Designing an antibody Fv against a bacterial phage tail protein

Target, the phage tail protein: MGVVHGKGVVVSVDAKDLSVYGTSCEYELKADSHDVTTFGNDTKVFAGGLKESSMKIEGIYDDTETTGPRAVLEPLVGTIAEMIYKPEGASAGPTRTFDALCTTYTETAPVADMIKFSAQFQGSGAVATTDPP

Starting Fv, heavy and light chains: VH: EVQLVESGAEVVKPGASVKMSCKASGYTFTDYSMHWIKQTPGQGLEWIGAIVASVDYTSYTQKFKVKATLTSDKSSSTAYMQLSSLTSEDSAVYFCARSNYIRGLLNDYWGQGTSVTVSS VL: DIVMTQSPASLTVSLGQRATISCRASKSDSLLGINLLHWYQQRPGQPPKLLIYLVSKLDSGVPARFNGSGSGTDFTLNIHPVEEEDAATYYCQHRRGFLWTFGSGTKLEIK

Here is the predicted structure of the unmutated complex.
Amino acid sequence: MGVVHGKGVVVSVDAKDLSVYGTSCEYELKADSHDVTTFGNDTKVFAGGLKESSMKIEGIYDDTETTGPRAVLEPLVGTIAEMIYKPEGASAGPTRTFDALCTTYTETAPVADMIKFSAQFQGSGAVATTDPP
Amino acid sequence: EVQLVESGAEVVKPGASVKMSCKASGYTFTDYSMHWIKQTPGQGLEWIGAIVASVDYTSYTQKFKVKATLTSDKSSSTAYMQLSSLTSEDSAVYFCARSNYIRGLLNDYWGQGTSVTVSS
Amino acid sequence: DIVMTQSPASLTVSLGQRATISCRASKSDSLLGINLLHWYQQRPGQPPKLLIYLVSKLDSGVPARFNGSGSGTDFTLNIHPVEEEDAATYYCQHRRGFLWTFGSGTKLEIK
Repeated sequence: MGVVHGKGVVVSVDAKDLSVYGTSCEYELKADSHDVTTFGNDTKVFAGGLKESSMKIEGIYDDTETTGPRAVLEPLVGTIAEMIYKPEGASAGPTRTFDALCTTYTETAPVADMIKFSAQFQGSGAVATTDPP
Repeated sequence: EVQLVESGAEVVKPGASVKMSCKASGYTFTDYSMHWIKQTPGQGLEWIGAIVASVDYTSYTQKFKVKATLTSDKSSSTAYMQLSSLTSEDSAVYFCARSNYIRGLLNDYWGQGTSVTVSS
Repeated sequence: DIVMTQSPASLTVSLGQRATISCRASKSDSLLGINLLHWYQQRPGQPPKLLIYLVSKLDSGVPARFNGSGSGTDFTLNIHPVEEEDAATYYCQHRRGFLWTFGSGTKLEIK
């Protein structure tokens, strides 16, 4: 019997499902503003900049080869990943997809608690949002 | 070694549907996305869409959203594409191709192609 | 959507000479300065095969006579010296998200 997603965030990185590691996600989309105020004008003037996206994923460390969070994420640092993110779970809500540079992978080993992982992703340009069919 | 083996050639009538398959071996099917590409003489290669089986996600170009349906069977490591309401413009060779993420999001392994001929 | 235009549509090159194939994008689009642009070779009767990835990086087993370059909207594949086995059609491909766009293709013939 394969893994069935229930409620909760669904996330894949390079087509590999990381949702099962208790994964939480923080997704941010920003537009940089550019100051285009002309000389001699007291009023600030801004124009919309390029969109930037970022994502942080966090969850429970697992060293399962090939499909575990370390095996998937650690080799990606400094490389491009394909992100698929479903904040409302497998059966409802939109899907966000984007390409991103993996900038960090971190393991945190607190005393008397589970080892956690986190990873940071930085993208640029449009993020595709696809509603459920 | 990685292999993608597609189903055999199809000759079909206008208005019919066809479902072709792409059986993957030599890797874990759910670790990669599967893409479908149409090739016609004179028009070259056209990307149709992709399926990411691990999270049940499909994406299509606008041109193919109504024409094509992508599915997969994880237990048999097989991807499928169904084309509906066939016309002569659908006569082509259809490839499946696996994604590769480490080398910049590209197609590193391709099936041999399925030829579809729509004859009126 | 990005449109990829290749030129020439076909060319014939003498054995041992240089073949130059152009790929132009309708707009510049990169991921943090990284151009997701790849080249494929398709010999007659075969599926496409990856040749060059990320503009200039050779895929495993690809001979050094293949060279990719470019930035912005203009990308080039050079083959020097051209050999008989290089007779094929060459495609560039650009990717952003789940939008994968192939160039129109360039047929190379060897005389």

The site consists mainly of target strands and adjoining loops. Nonpolar I80 and I84 lie alongside acidic E82 and D99, with the A15–K16 loop on the heavy-chain side and L101 and S124 on the light-chain side. Antibody residues are labelled heavy or light, and unlabelled residues belong to the target. Numbering is sequential along each chain. All structures, and every verdict on binding, are computed rather than measured.

Q: Trial 1 makes light L36W in CDR-L1 and light R96N in CDR-L3. How does it compare with the start?

A: Predicted affinity decreases sharply. Light L36 grazes I80 and D99, and light R96 hydrogen-bonds to the S124 backbone. The variant cannot be placed reliably, so crowding by tryptophan and the shorter reach of asparagine are only possible causes.

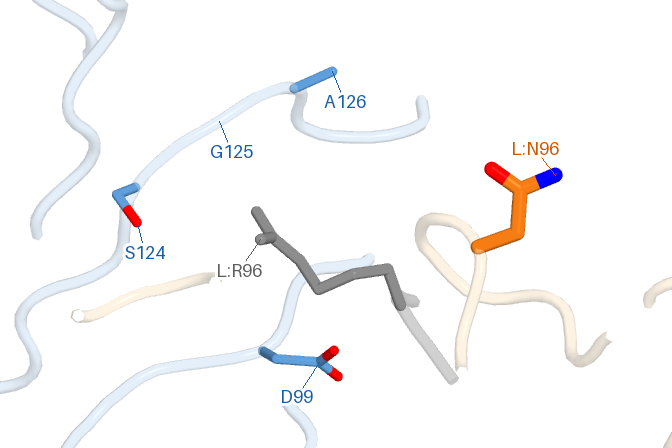
Light R96N is overlaid on the earlier pose near D99 and S124, with the old side chain gray, the new one orange and target residues blue. Throughout, dashed lines are the polar contacts of just the one model drawn; the text follows the consensus of the predictions, so the two can differ.

Q: What follows from light R96M and light F98Y, both in CDR-L3, in trial 2?

A: The pair is expected to reduce affinity. Methionine loses arginine's bond to S124. Light F98 lies against E82, I84 and T97, whereas the more polar tyrosine meets A128 instead. Backbone bonds from light L32 to S124 and light G97 to D99 also disappear. Either change could be responsible.

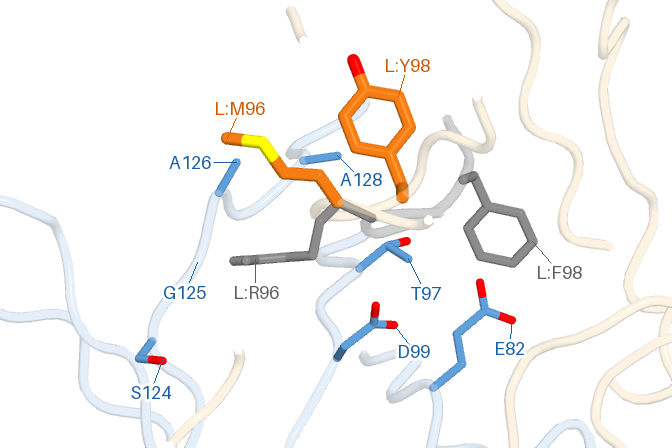
Light R96M and light F98Y are shown with E82, T97, S124 and A128.

Q: Trial 3 combines heavy V55L and heavy D56S in CDR-H2. What happens?

A: The combination is predicted to be neutral, and the start remains the running best. Leucine keeps valine's contacts with S12, D17 and I84 but loses V10. Heavy position 56 has no stable contact in either form.

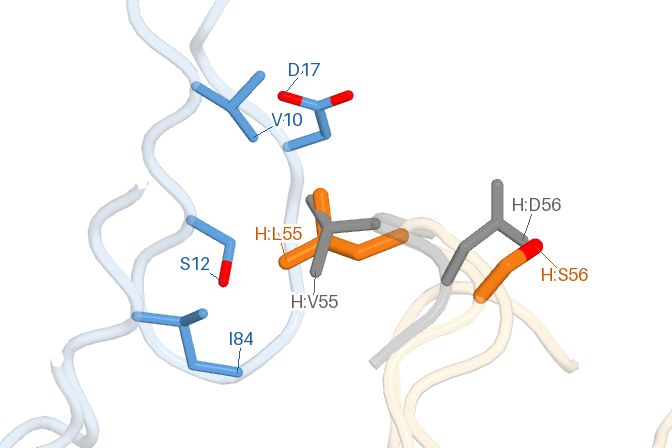
Heavy V55L and heavy D56S appear with V10, S12, D17 and I84.

Q: How does light L32G, in CDR-L1, fare in trial 4?

A: Predicted affinity increases, making this the running best. Leucine rests on L101 and Q122 and bonds to S124 through its backbone, while glycine only brushes L101. Heavy Y57 gains a hydrogen bond to T97, but heavy L105 loses its packing and light R96 its bond to S124. These contacts do not readily explain the gain.

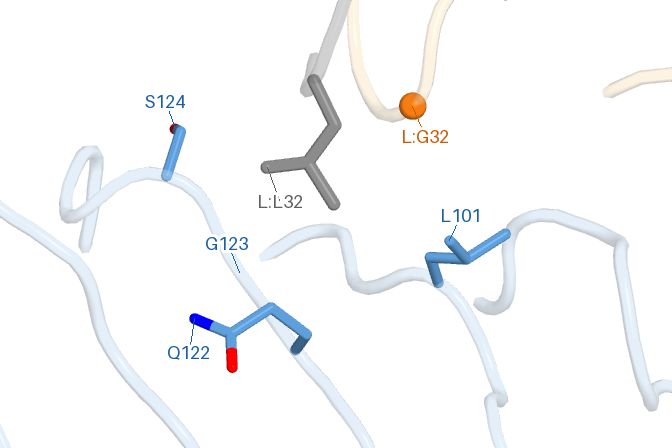
Light L32G is shown beside L101, Q122 and S124.

Q: Trial 5 adds light L31V in CDR-L1 and light F98W. What is the effect?

A: It is predicted to be strongly deleterious. Light L31 fits against I80, D99, A100 and G123, and light F98 against E82, I84 and T97. No dependable complex emerges. Shortening one side chain or enlarging the other may spoil a close fit.

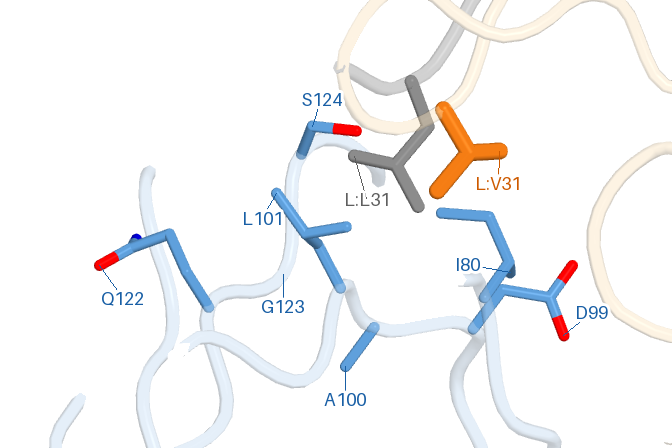
Light L31V appears with I80, D99, A100 and G123.

Q: What does heavy V55L do alone, in trial 6?

A: It is expected to reduce affinity. Leucine retains S12 and I84 but gives up V10, D17 and a backbone hydrogen bond to K86, suggesting that compact valine fits better. Trial 3 differs in both its background and its second change, either of which might account for its neutral result.

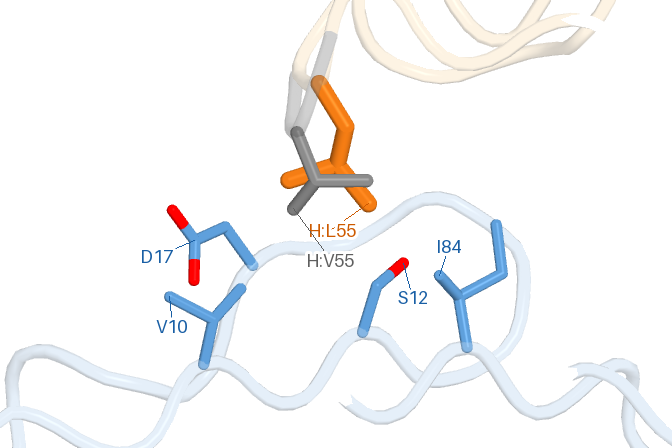
Heavy V55L is drawn with V10, S12, D17 and I84.

Q: Trial 7 introduces light L36D. What is the outcome?

A: Predicted affinity decreases steeply. In the running best, this leucine leans on I80. The variant's pose is uncertain, but aspartate would put a negative charge beside a hydrophobic residue and near acidic D99, a likely mismatch.

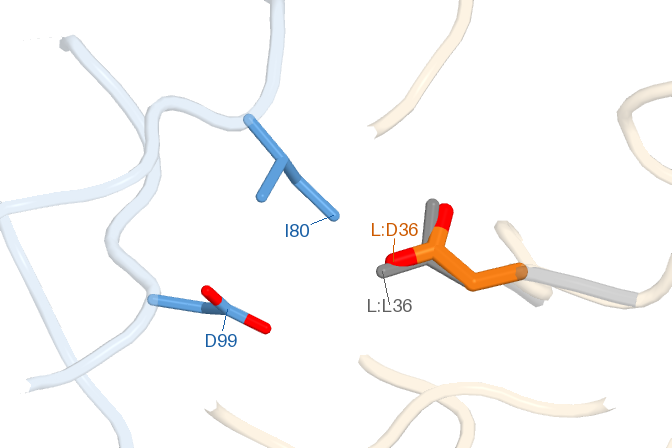
Light L36D is overlaid on the earlier pose beside I80 and D99.

Q: How do heavy Y57F, in CDR-H2, and light F98Y perform in trial 8?

A: They are expected to reduce affinity greatly. Heavy Y57 covers I84, T95 and T97 and hydrogen-bonds to T97. One ring loses a hydroxyl while another on the same patch gains one. Without a trustworthy pose, neither can be singled out.

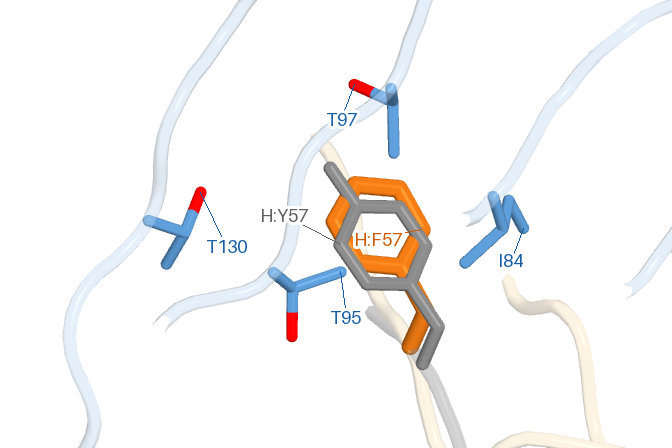
Heavy Y57F is shown with I84, T95 and T97.

Q: Trial 9 pairs heavy S33Y in CDR-H1 with light I34L in CDR-L1. What results?

A: The pair is predicted to be highly deleterious. Heavy S33 skims A15, and light I34 sits against I80. The variant has no settled placement. Tyrosine may be too bulky, or leucine's different branching may suit I80 poorly.

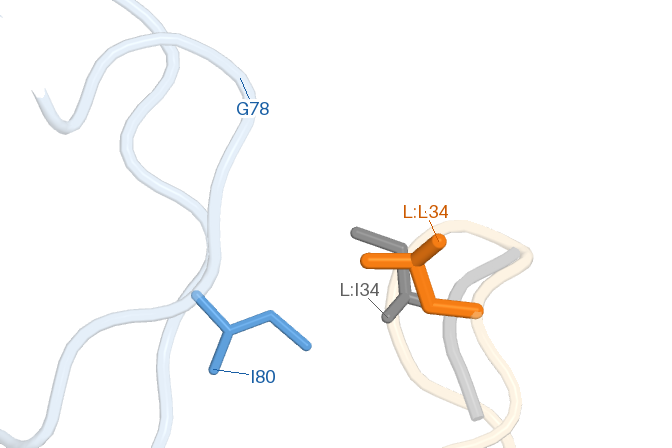
Light I34L is overlaid on the earlier pose near G78 and I80.

Q: What about heavy V55S with light G32V, in trial 10?

A: Predicted affinity decreases by a wide margin. Heavy V55 contacts V10, S12, D17 and I84, while light G32 hardly reaches L101. Serine may sacrifice nonpolar packing, or valine may strain the light-chain loop, but the new model is too uncertain to tell.

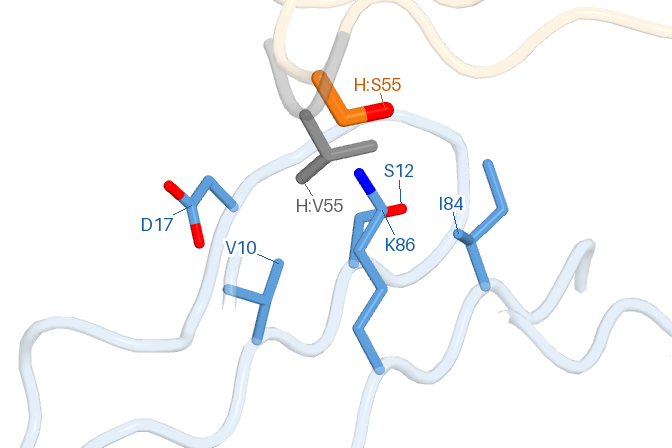
Heavy V55S is overlaid on the earlier pose among V10, S12, D17 and I84.

Q: Trial 11 makes heavy Y57S and, in CDR-H3, heavy L105V. How does it fare?

A: It is expected to reduce affinity severely. Heavy Y57 spans I84, T95 and T97, whereas heavy L105 only grazes D14, I80, E82 and D99. Losing the ring is a plausible cause, though it is not isolated and the new contacts are unresolved.

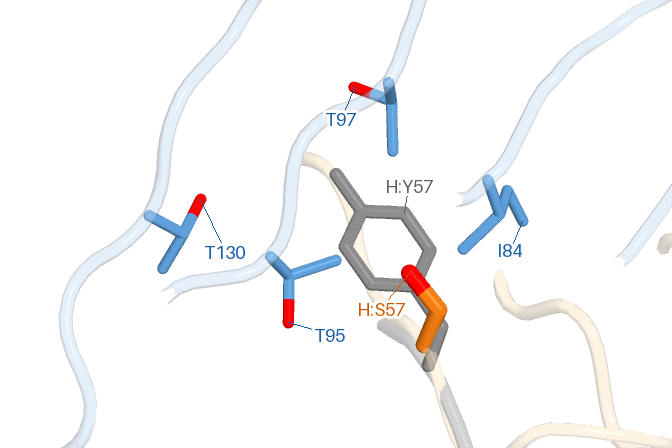
Heavy Y57S appears beside I84, T95 and T97.

Q: What comes of heavy V52T in CDR-H2 and light R95Y in CDR-L3, in trial 12?

A: Predicted affinity decreases drastically. Heavy V52 nestles against A15 and I84, and light R95 forms salt bridges with E82 and D99. No reliable pose results. Threonine adds polarity at a nonpolar contact and tyrosine removes a complementary charge, so both could contribute.

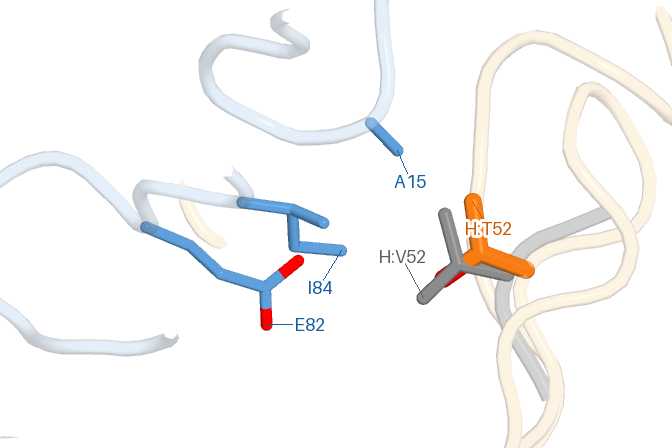
Heavy V52T is overlaid on the earlier pose with A15, E82 and I84.

Q: Trial 13 brings heavy T30K in CDR-H1 and light G97A in CDR-L3. What happens?

A: The pair is predicted to be beneficial and joins light L32G in the running best. Heavy position 30 just brushes A15 either way. Light A97 keeps the backbone bond to D99 and adds packing against D99 and the target's own F98. Its methyl group may fill a small gap, although a contribution from lysine cannot be excluded.

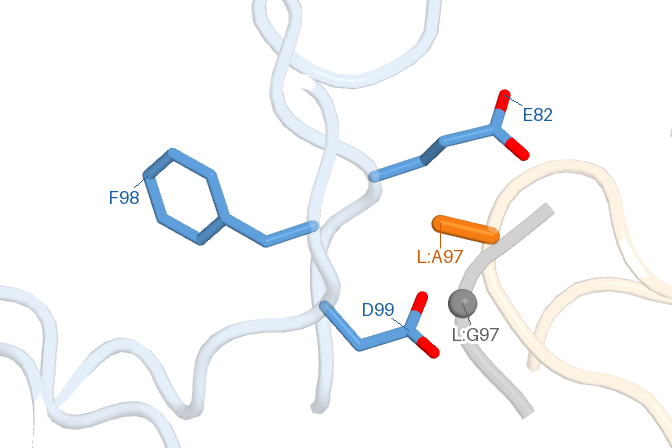
Light G97A is shown with target residues E82, F98 and D99.

Q: How does trial 14, with heavy D31E in CDR-H1 and light R95I, compare?

A: It is predicted to be strongly deleterious. Heavy D31 holds K16 through packing and a backbone bond, and light R95 pairs with E82 and D99. The variant cannot be positioned with confidence. As in trial 12, losing the positive charge is a reasonable but unproven explanation.

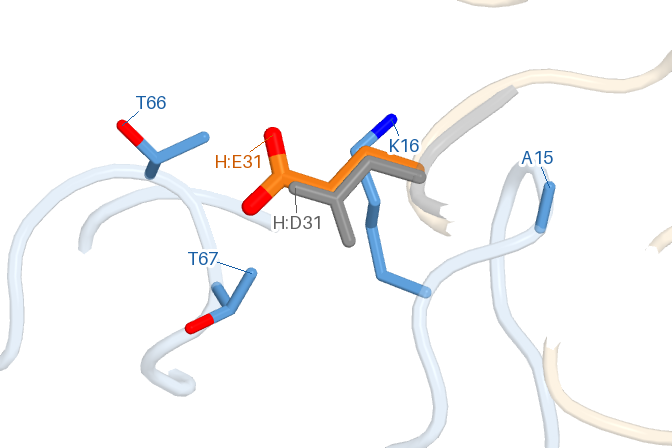
Heavy D31E is overlaid on the earlier pose near K16 and T67.

Q: Trial 15 makes light S30T and light G32L in CDR-L1. What is the effect?

A: They are expected to enhance affinity, and both enter the running best. Light S30 has no lasting contact, but threonine makes a backbone hydrogen bond to S124. The restored leucine also bonds to S124 and lies across L101 and Q122 through S124. Elsewhere, heavy R103 gains P75, while light L36 loses its packing against I80. Given trial 4, leucine's value seems to depend on its surroundings.

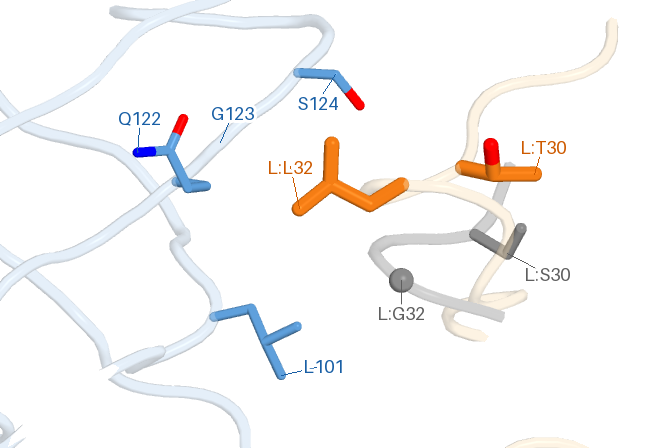
Light S30T and light G32L appear with L101, Q122, G123 and S124.

Q: What do heavy D31E and light R96V do in trial 16?

A: Predicted affinity decreases. Glutamate preserves aspartate's contacts with K16 and T67. Valine, however, loses arginine's salt bridge to D99, its bond to the S124 backbone and its contact with G125. That points toward light R96V, without isolating it.

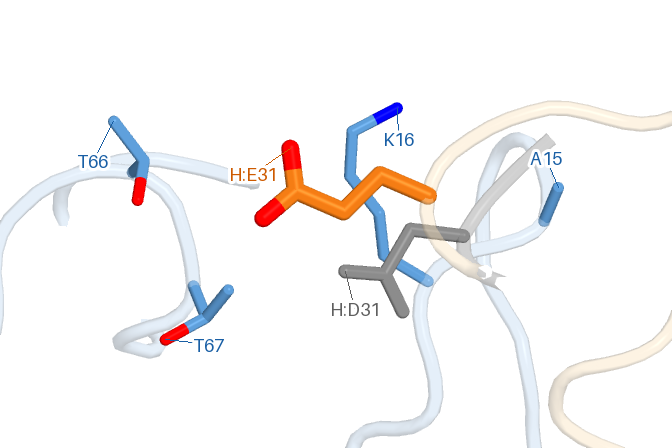
Heavy D31E is drawn with A15, K16 and T67.

The overall best comes from trial 15, with predicted affinity far above the start. It carries heavy T30K, light S30T and light G97A, with light position 32 back to leucine.

Final Fv: VH: EVQLVESGAEVVKPGASVKMSCKASGYTFKDYSMHWIKQTPGQGLEWIGAIVASVDYTSYTQKFKVKATLTSDKSSSTAYMQLSSLTSEDSAVYFCARSNYIRGLLNDYWGQGTSVTVSS VL: DIVMTQSPASLTVSLGQRATISCRASKSDTLLGINLLHWYQQRPGQPPKLLIYLVSKLDSGVPARFNGSGSGTDFTLNIHPVEEEDAATYYCQHRRAFLWTFGSGTKLEIK

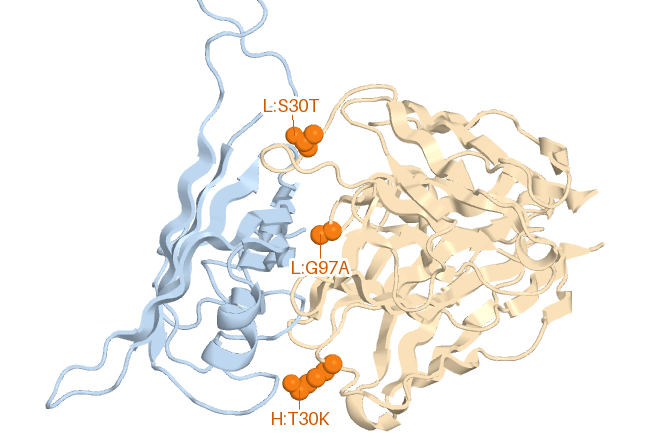
The final complex is shown with the target pale blue, the binder pale orange and side chains that differ from the start as orange spheres.

For this target, the predictions favor closely fitted nonpolar packing combined with positive charge. Around I84, that means compact valines at heavy 52 and 55 and the aromatic rings of heavy Y57 and light F98. Around I80, it means aliphatic light L31 and light I34, with heavy Y101 alongside. Acidic E82 and D99 are met by arginines at light 95 and 96. Small light A97 bonds to D99 through its backbone, while light T30 and light L32 do the same with S124.

The predictions disfavor aspartate at light 36 and, less firmly, leucine at heavy 55. They also argue against removing either arginine or altering the rings at heavy 57 and light 98, though that evidence comes entirely from paired changes.